The binder covered a mostly greasy surface on the target, a VapC family toxin of a type II toxin-antitoxin system from unclassified Rhizobium. VapC toxins are typically ribonucleases held in check by a partner antitoxin. The surface was built from several helices and the loops beside them. Leucine, isoleucine, valine and phenylalanine side chains made up much of it, a stretch of small glycine and alanine residues lay to one side, and a loop carried an arginine and an aspartate next to each other. Every structure and every binding outcome described here was computed by modelling the complexes and judging the modelled interfaces; nothing was measured.

Target sequence: MNYLVDTNVLIWMSMQSSRLSEEITGILESPDNTIWFSAISILEVAIKQSLKKADFNVDPSRLRVALIAEGYHELPVTGAHAVRVLDLPLIHRDPFDRLLVAQALCEDLIVMTADHAIADYPVQNLRV

Starting binder sequence: DESEALRASLSPDVAAVFQLLLDFVDYVKDLRAEGREGALSRRSAQIKFVVLADLLLEEARRDGVSEEQRRRIREAIRELARELFDQ

Here is the predicted structure of the unmutated complex.
Amino acid sequence: MNYLVDTNVLIWMSMQSSRLSEEITGILESPDNTIWFSAISILEVAIKQSLKKADFNVDPSRLRVALIAEGYHELPVTGAHAVRVLDLPLIHRDPFDRLLVAQALCEDLIVMTADHAIADYPVQNLRV
Amino acid sequence: DESEALRASLSPDVAAVFQLLLDFVDYVKDLRAEGREGALSRRSAQIKFVVLADLLLEEARRDGVSEEQRRRIREAIRELARELFDQ
């Protein structure tokens, strides 16, 4: 199975958060699955760090390197992904949610998310 | 409108990323007009704006847009930033 994690799941993975169940952790660690993270999530982390948000202490450069070293795959954001957003129903207006859904549809990935808004789109998803 | 003329001069891929940024700006403005600023904090709006602007500039770079077009894109980004976050 090919999964695309959203930014929150990615952060929880990096912090080994108890918010991730044993079932989800098993999926993330299984060699039968390919786990993707979007470059936009890394950019979001970098910007959150630069704005010195309270309780946010994640080094995006080290996070990216660690994820790749652990066998996770980085998905770049392309103009083709942006064009695909035009085909999405206007359910929610957050462009990050819409872009993540568009990436998953373009690349045939299952979105792993805790966000109810993403689950409302016509995309395969796994609620965490 | 100069923003519309600029978008018409860009490839479909670059124009689509530009439209994502414009849609986000409209979303933030609508939230403010509706009195719903709590739905998206100023700091979160800044983060998302910068991410979308960086994506636009990167897509323009990959597409090989002219130096003039790149300057106009940066100018448009600055104007949009002033609209959302001006003093």

In the starting model, two binder helices did the work. From the second helix, binder D13 lay against target G79, A16 and L20 covered A82, V83 and V85, F24 met P95, and Y27 and D30 both engaged R93, D30 through a salt bridge. From the third helix, binder R43, I47, V50, V51, L52 and L55 spread over the greasy helices of the target, K48 paired with D94, and E59 and R62 hydrogen-bonded to the backbone of G79 and V77. This starting design was the first reference.

The first candidate carried the mutation F24->A on the second helix. The phenylalanine had rested against target P95. F24->A in the binder was expected to lower affinity for the target, so the starting design remained the best design so far. The model gave no reliable placement for the variant, so its new contacts could not be read. Alanine is much smaller and has no aromatic ring, and the likely cost was the lost cover over P95.

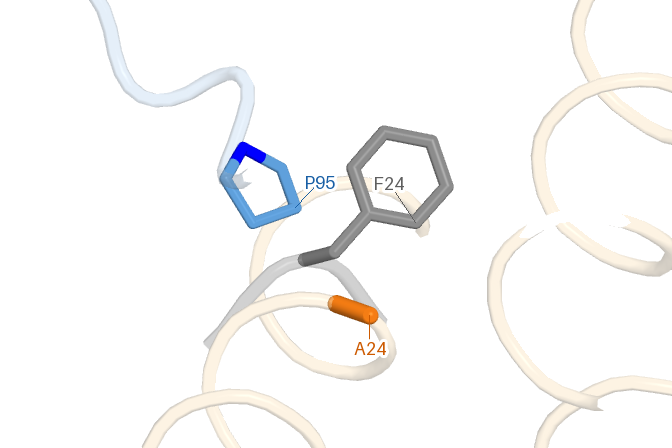
F24->A in the binder beside target P95, with the old side chain in gray, the new one in orange and the target in blue. The close-ups each come from a single predicted structure, whose polar contacts are dashed; the description keeps to bonds found in a majority of the models.

The next candidate carried K48->V on the third helix. The lysine had formed a salt bridge with target D94 and lain against F96. Predicted affinity of the binder for the target following K48->V, with the best design so far as reference, decreased, and the mutation was not kept. Again the modelled position was too uncertain to yield contacts. Valine has no charge to offer D94, which probably accounts for at least part of the loss.

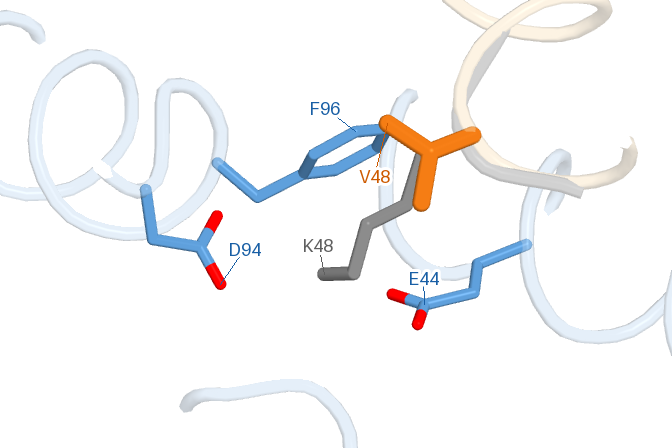
K48->V in the binder near target E44, D94 and F96, with the variant laid onto the earlier design's pose.

Two mutations came together in the following candidate, L20->G on the second helix and E59->D on the third. L20 had covered target A82 and V85, while E59 had made a hydrogen bond to the backbone of G79. For the double variant, predicted affinity relative to the best design so far fell by a large margin, and neither mutation was carried forward. No dependable pose was available. Glycine removes the whole greasy side chain and aspartate is shorter than glutamate, so either change could have hurt; the pair cannot be separated.

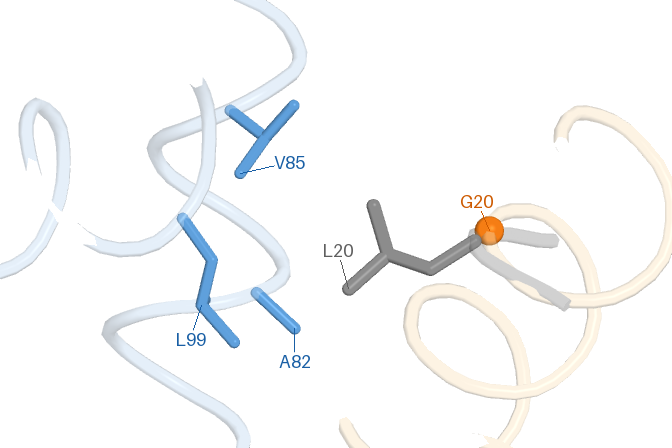
L20->G in the binder near target A82, V85 and L99, with the variant laid onto the earlier design's pose.

A subtler candidate carried L52->I on the third helix, where the leucine had met target P95 and F96. In the model, L52->I weakened binding to the target, and the leucine stayed. The pose was not trustworthy enough to show what replaced the old contacts. Leucine and isoleucine match in size and polarity and differ in shape, so shape may have mattered here, but the contacts cannot confirm it.

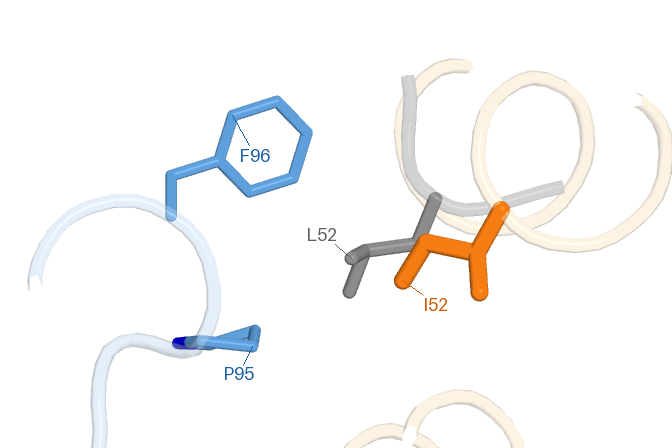
L52->I in the binder near target P95 and F96.

The mutation Y27->W came next, on the second helix. The tyrosine had lain against target R93. With Y27->W in place, binding to the target was predicted to be stronger than for the best design so far, and W27 was carried forward. The tryptophan still covered R93 and now also reached D94 and P95. Its larger aromatic surface is the likely reason.

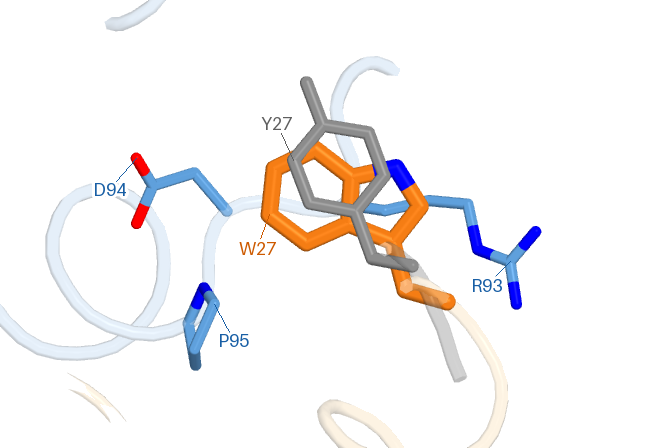
Y27->W in the binder near target R93, D94 and P95.

D13->E followed, near the start of the second helix, where the aspartate had touched target G79. The D13->E variant was scored against the best design so far, and its predicted binding was judged better; E13 joined W27 in the reference. The contacts do not explain this. E13 touched the same G79, and binder E59 lost its hydrogen bond to the backbone of that residue. The charge was unchanged and the side chain only slightly longer.

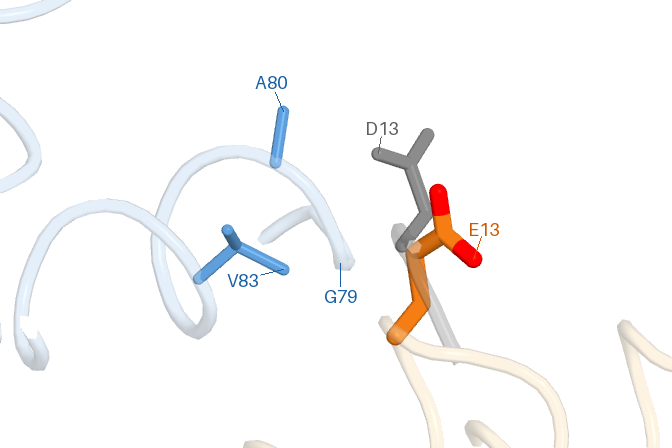
D13->E in the binder near target G79, A80 and V83.

The next candidate carried V17->F, also on the second helix. The valine had made only marginal contact with target A82. V17->F in the binder was expected to raise affinity for the target, and F17 was kept. The phenylalanine spread across V77, T78, G79 and A82, and binder L20 gained contact with L99. A large greasy ring probably covered a surface the valine was too small to reach.

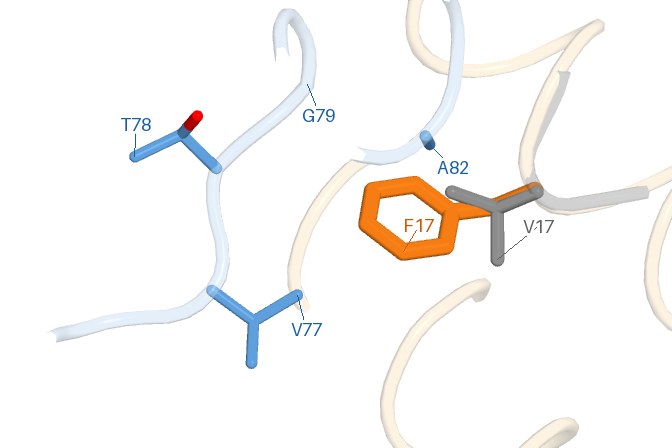
V17->F in the binder near target V77, T78, G79 and A82.

On the third helix, L55->M was then introduced. The leucine had covered target I40, L43 and V77. Predicted affinity of the binder for the target following L55->M, with the best design so far as reference, was maintained, and with no gain the leucine stayed. The methionine only grazed L43 and L99. Both side chains are greasy and similar in size, which may be why the thinner contact carried no visible penalty.

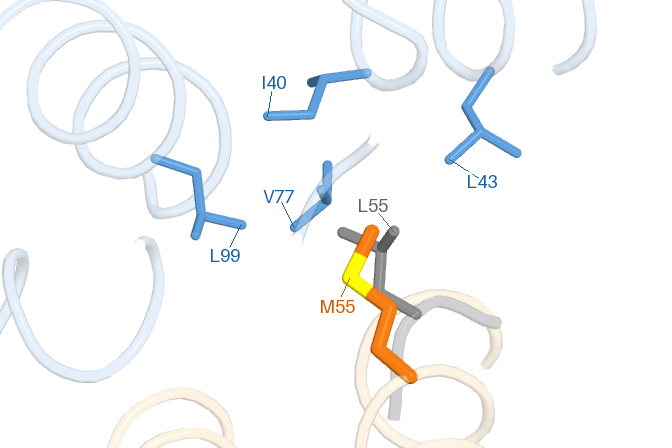
L55->M in the binder near target I40, L43, V77 and L99.

E59->H was the mutation in the next candidate. By this stage the glutamate made only slight contact with target G79. For the E59->H variant, predicted affinity relative to the best design so far stayed level, and E59 was retained. The histidine made a hydrogen bond to the backbone of V77 and lay against T78, yet these additions brought no predicted benefit. The contacts give no clear reason why.

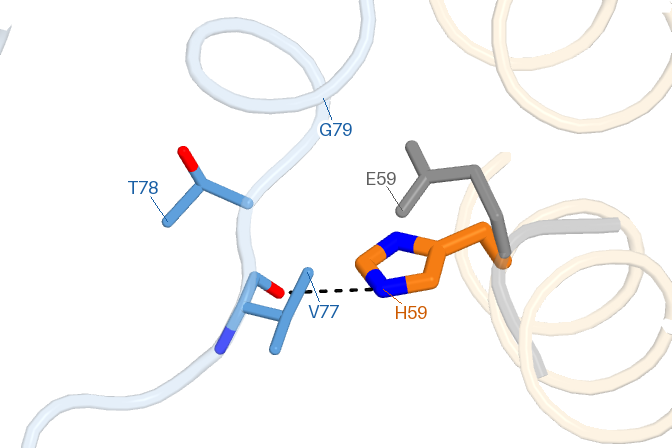
E59->H in the binder near target V77, T78 and G79.

Another double candidate joined D30->E on the second helix with R62->W on the third. D30 held the salt bridge with target R93, and R62 now had only a faint contact with V77. Together, D30->E and R62->W were predicted to weaken binding to the target, and both were dropped. E30 kept the salt bridge, while W62 found no lasting contact. A large greasy side chain with nothing to cover may have been a burden, but the longer acid could also have contributed.

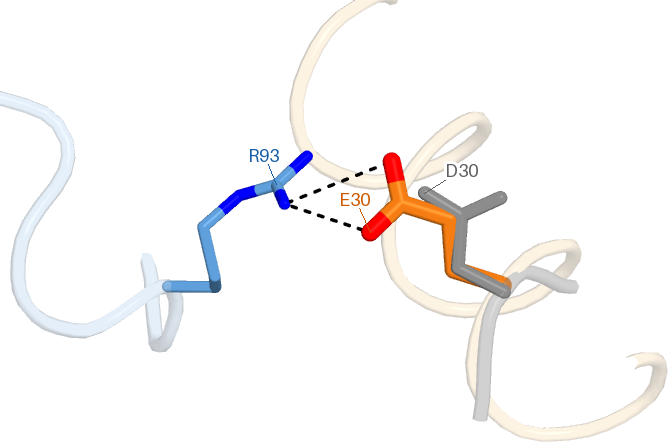
D30->E in the binder near target R93.

The same position was then tested alone with D30->Y, again replacing the partner of target R93. With D30->Y in place, binding to the target was predicted to be weaker than for the best design so far, and D30 stayed. Y30 only brushed H92. Binder W27 gained contact with H92, but Q19 lost L86 and L52 lost P95. Tyrosine carries no negative charge, so the missing salt bridge is the likeliest cause.

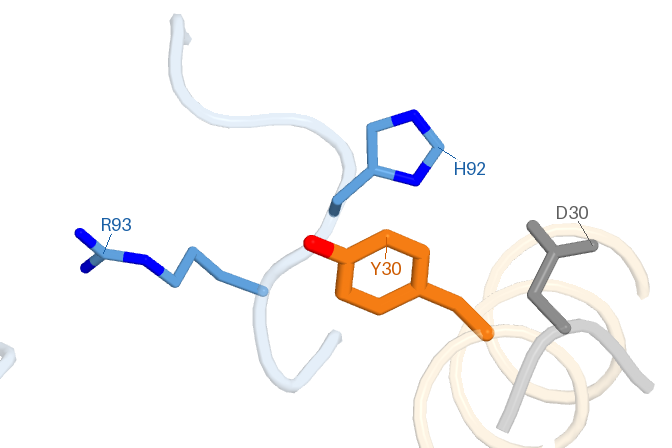
D30->Y in the binder near target H92 and R93.

The next candidate combined L20->I on the second helix with Q46->M on the third. In the current reference L20 lay against target P95 and L99, and Q46 had no steady contact. The double variant was scored against the best design so far, and its predicted binding was judged better; I20 and M46 were both carried forward. I20 now covered A82 and V85, while M46 still touched nothing steadily. The new contacts point towards I20, a side chain as greasy as the one it replaced, but no variant separated the two.

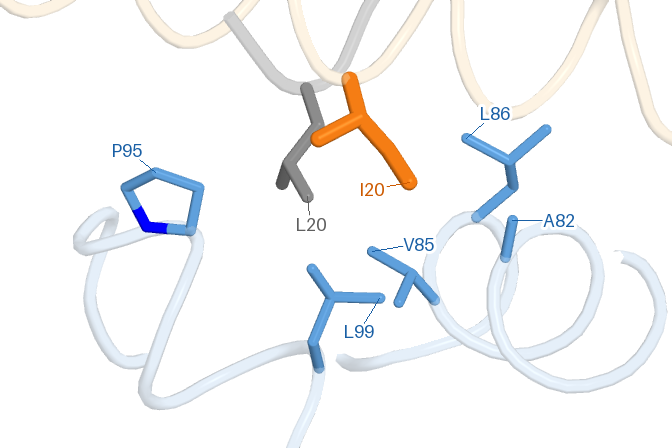
L20->I in the binder near target A82, V85, L86, P95 and L99.

W27->Y restored the starting residue in this changed background. The tryptophan had covered target R93, D94 and P95. W27->Y in the binder was expected to leave affinity for the target intact, and the tryptophan was kept. Y27 touched only R93. The advantage predicted earlier for tryptophan did not show here, perhaps because either aromatic ring could cover R93 well enough in this background.

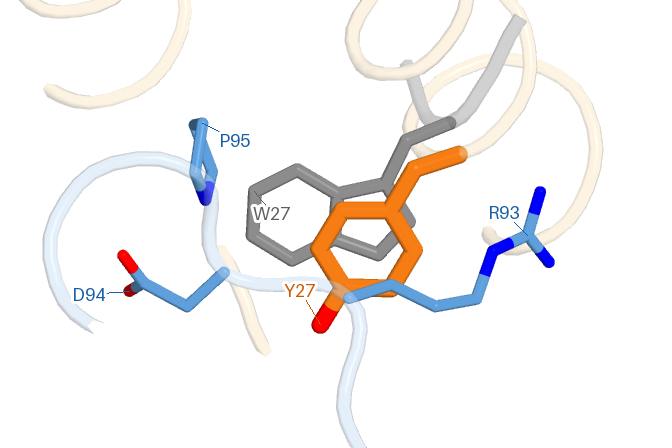
W27->Y in the binder near target R93, D94 and P95.

I20->Q then placed a polar side chain where I20 had covered target A82 and V85. Predicted affinity of the binder for the target following I20->Q, with the best design so far as reference, decreased sharply, and I20 remained. Q20 still touched A82 and V85, added L99 and made a hydrogen bond to the backbone of A82, but binder A16 and Q19 both lost L86. A polar amide probably suited these greasy surroundings poorly, whatever it gained in hydrogen bonding.

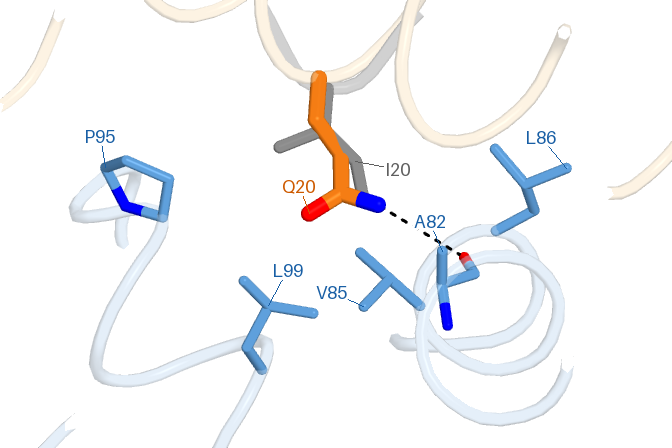
I20->Q in the binder near target A82, V85, L86, P95 and L99.

On the third helix, the next candidate carried S44->E. The serine had no steady contact with the target. For the S44->E variant, predicted affinity relative to the best design so far rose, and E44 was carried forward. The glutamate lay against target L51, and binder K48 gained contact with I47 of the target. A longer side chain could reach a surface that serine could not, which may explain the gain.

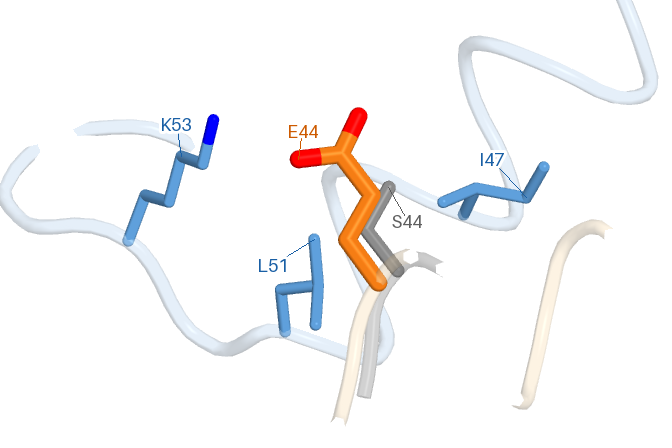
S44->E in the binder near target I47, L51 and K53.

A16->W followed on the second helix. The alanine had sat against target A82, V83 and L86. A16->W was predicted to weaken binding to the target by a large margin, so the alanine stayed. W16 kept all three contacts and added G79, so contact alone does not account for the result. Tryptophan is far bulkier than alanine, and crowding is a plausible cause.

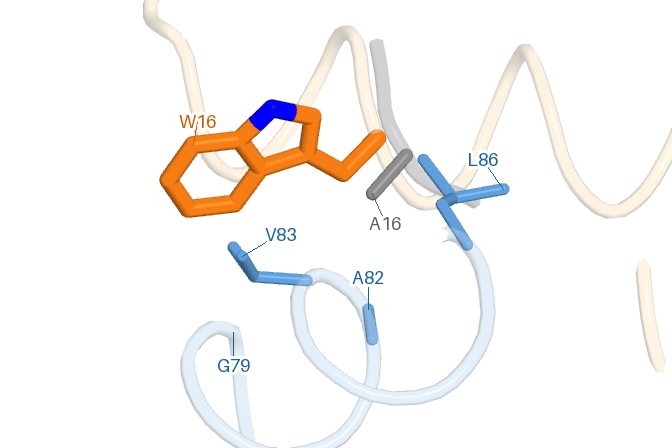
A16->W in the binder near target G79, A82, V83 and L86.

E13->L was the mutation in the next candidate, at a position where the glutamate lay against target G79. With E13->L in place, binding to the target was predicted to be far weaker than for the best design so far, and E13 was retained. L13 touched the same G79, so the contacts do not explain the drop. Leucine lacks the negative charge that both aspartate and glutamate had supplied, which may be what mattered.

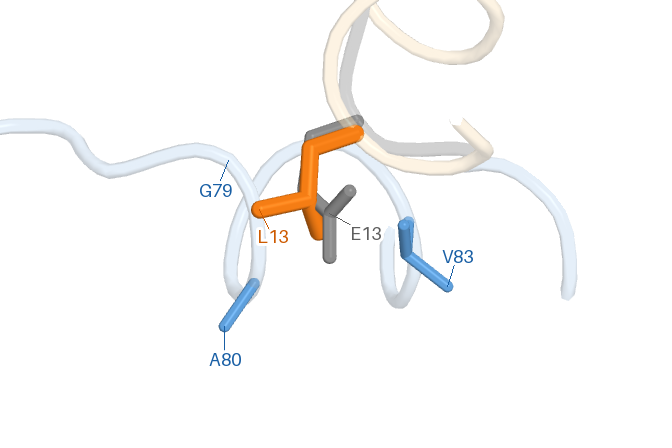
E13->L in the binder near target G79, A80 and V83.

The overall best was therefore the design carrying D13->E, V17->F, L20->I, Y27->W, S44->E and Q46->M, predicted to bind far better than the starting binder.

Final binder sequence: DESEALRASLSPEVAAFFQILLDFVDWVKDLRAEGREGALSRREAMIKFVVLADLLLEEARRDGVSEEQRRRIREAIRELARELFDQ

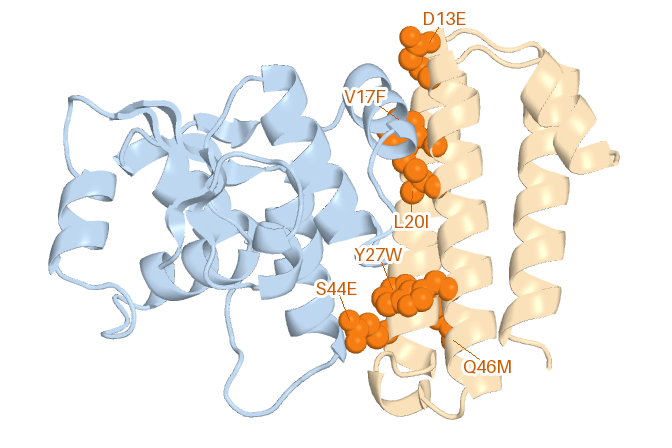
The whole final complex, with the target in pale blue, the binder in pale orange and the side chains that differ from the start shown as orange spheres.

Taken together, the predictions favor a binder that matches each part of this surface with a different kind of side chain. Over target V77 to A82, they favor a large greasy ring at position 17, but a small residue at 16, where tryptophan was heavily penalized despite added contacts. Position 13 is best kept acidic, with glutamate ahead of aspartate, although the contacts do not show why. Position 20, facing A82 and V85, wants a greasy side chain. Glutamine there was strongly disfavored, and glycine fared badly alongside a second change; isoleucine looks preferable to leucine, but that comparison also came with a second mutation.

Around the loop from R93 to F96, the predictions favor charge pairing and aromatic cover. An acid at 30 suits R93. Aspartate is the safe choice, since glutamate kept the salt bridge but was tried only in a losing pair. Lysine at 48 suits D94, phenylalanine at 24 suits P95, and leucine at 52 was preferred to isoleucine beside P95 and F96. Position 27 wants an aromatic residue, with tryptophan better than tyrosine in one background and equal in another. Glutamate at 44 adds useful reach towards L51.

Positions 55 and 59 tolerated the single changes tried, so they look less demanding. The main things to avoid are polar groups against the greasy patch, bulk where a small residue already fits, and the loss of a charge that pairs with the target. Added contacts or hydrogen bonds were not, by themselves, a reliable sign of stronger predicted binding.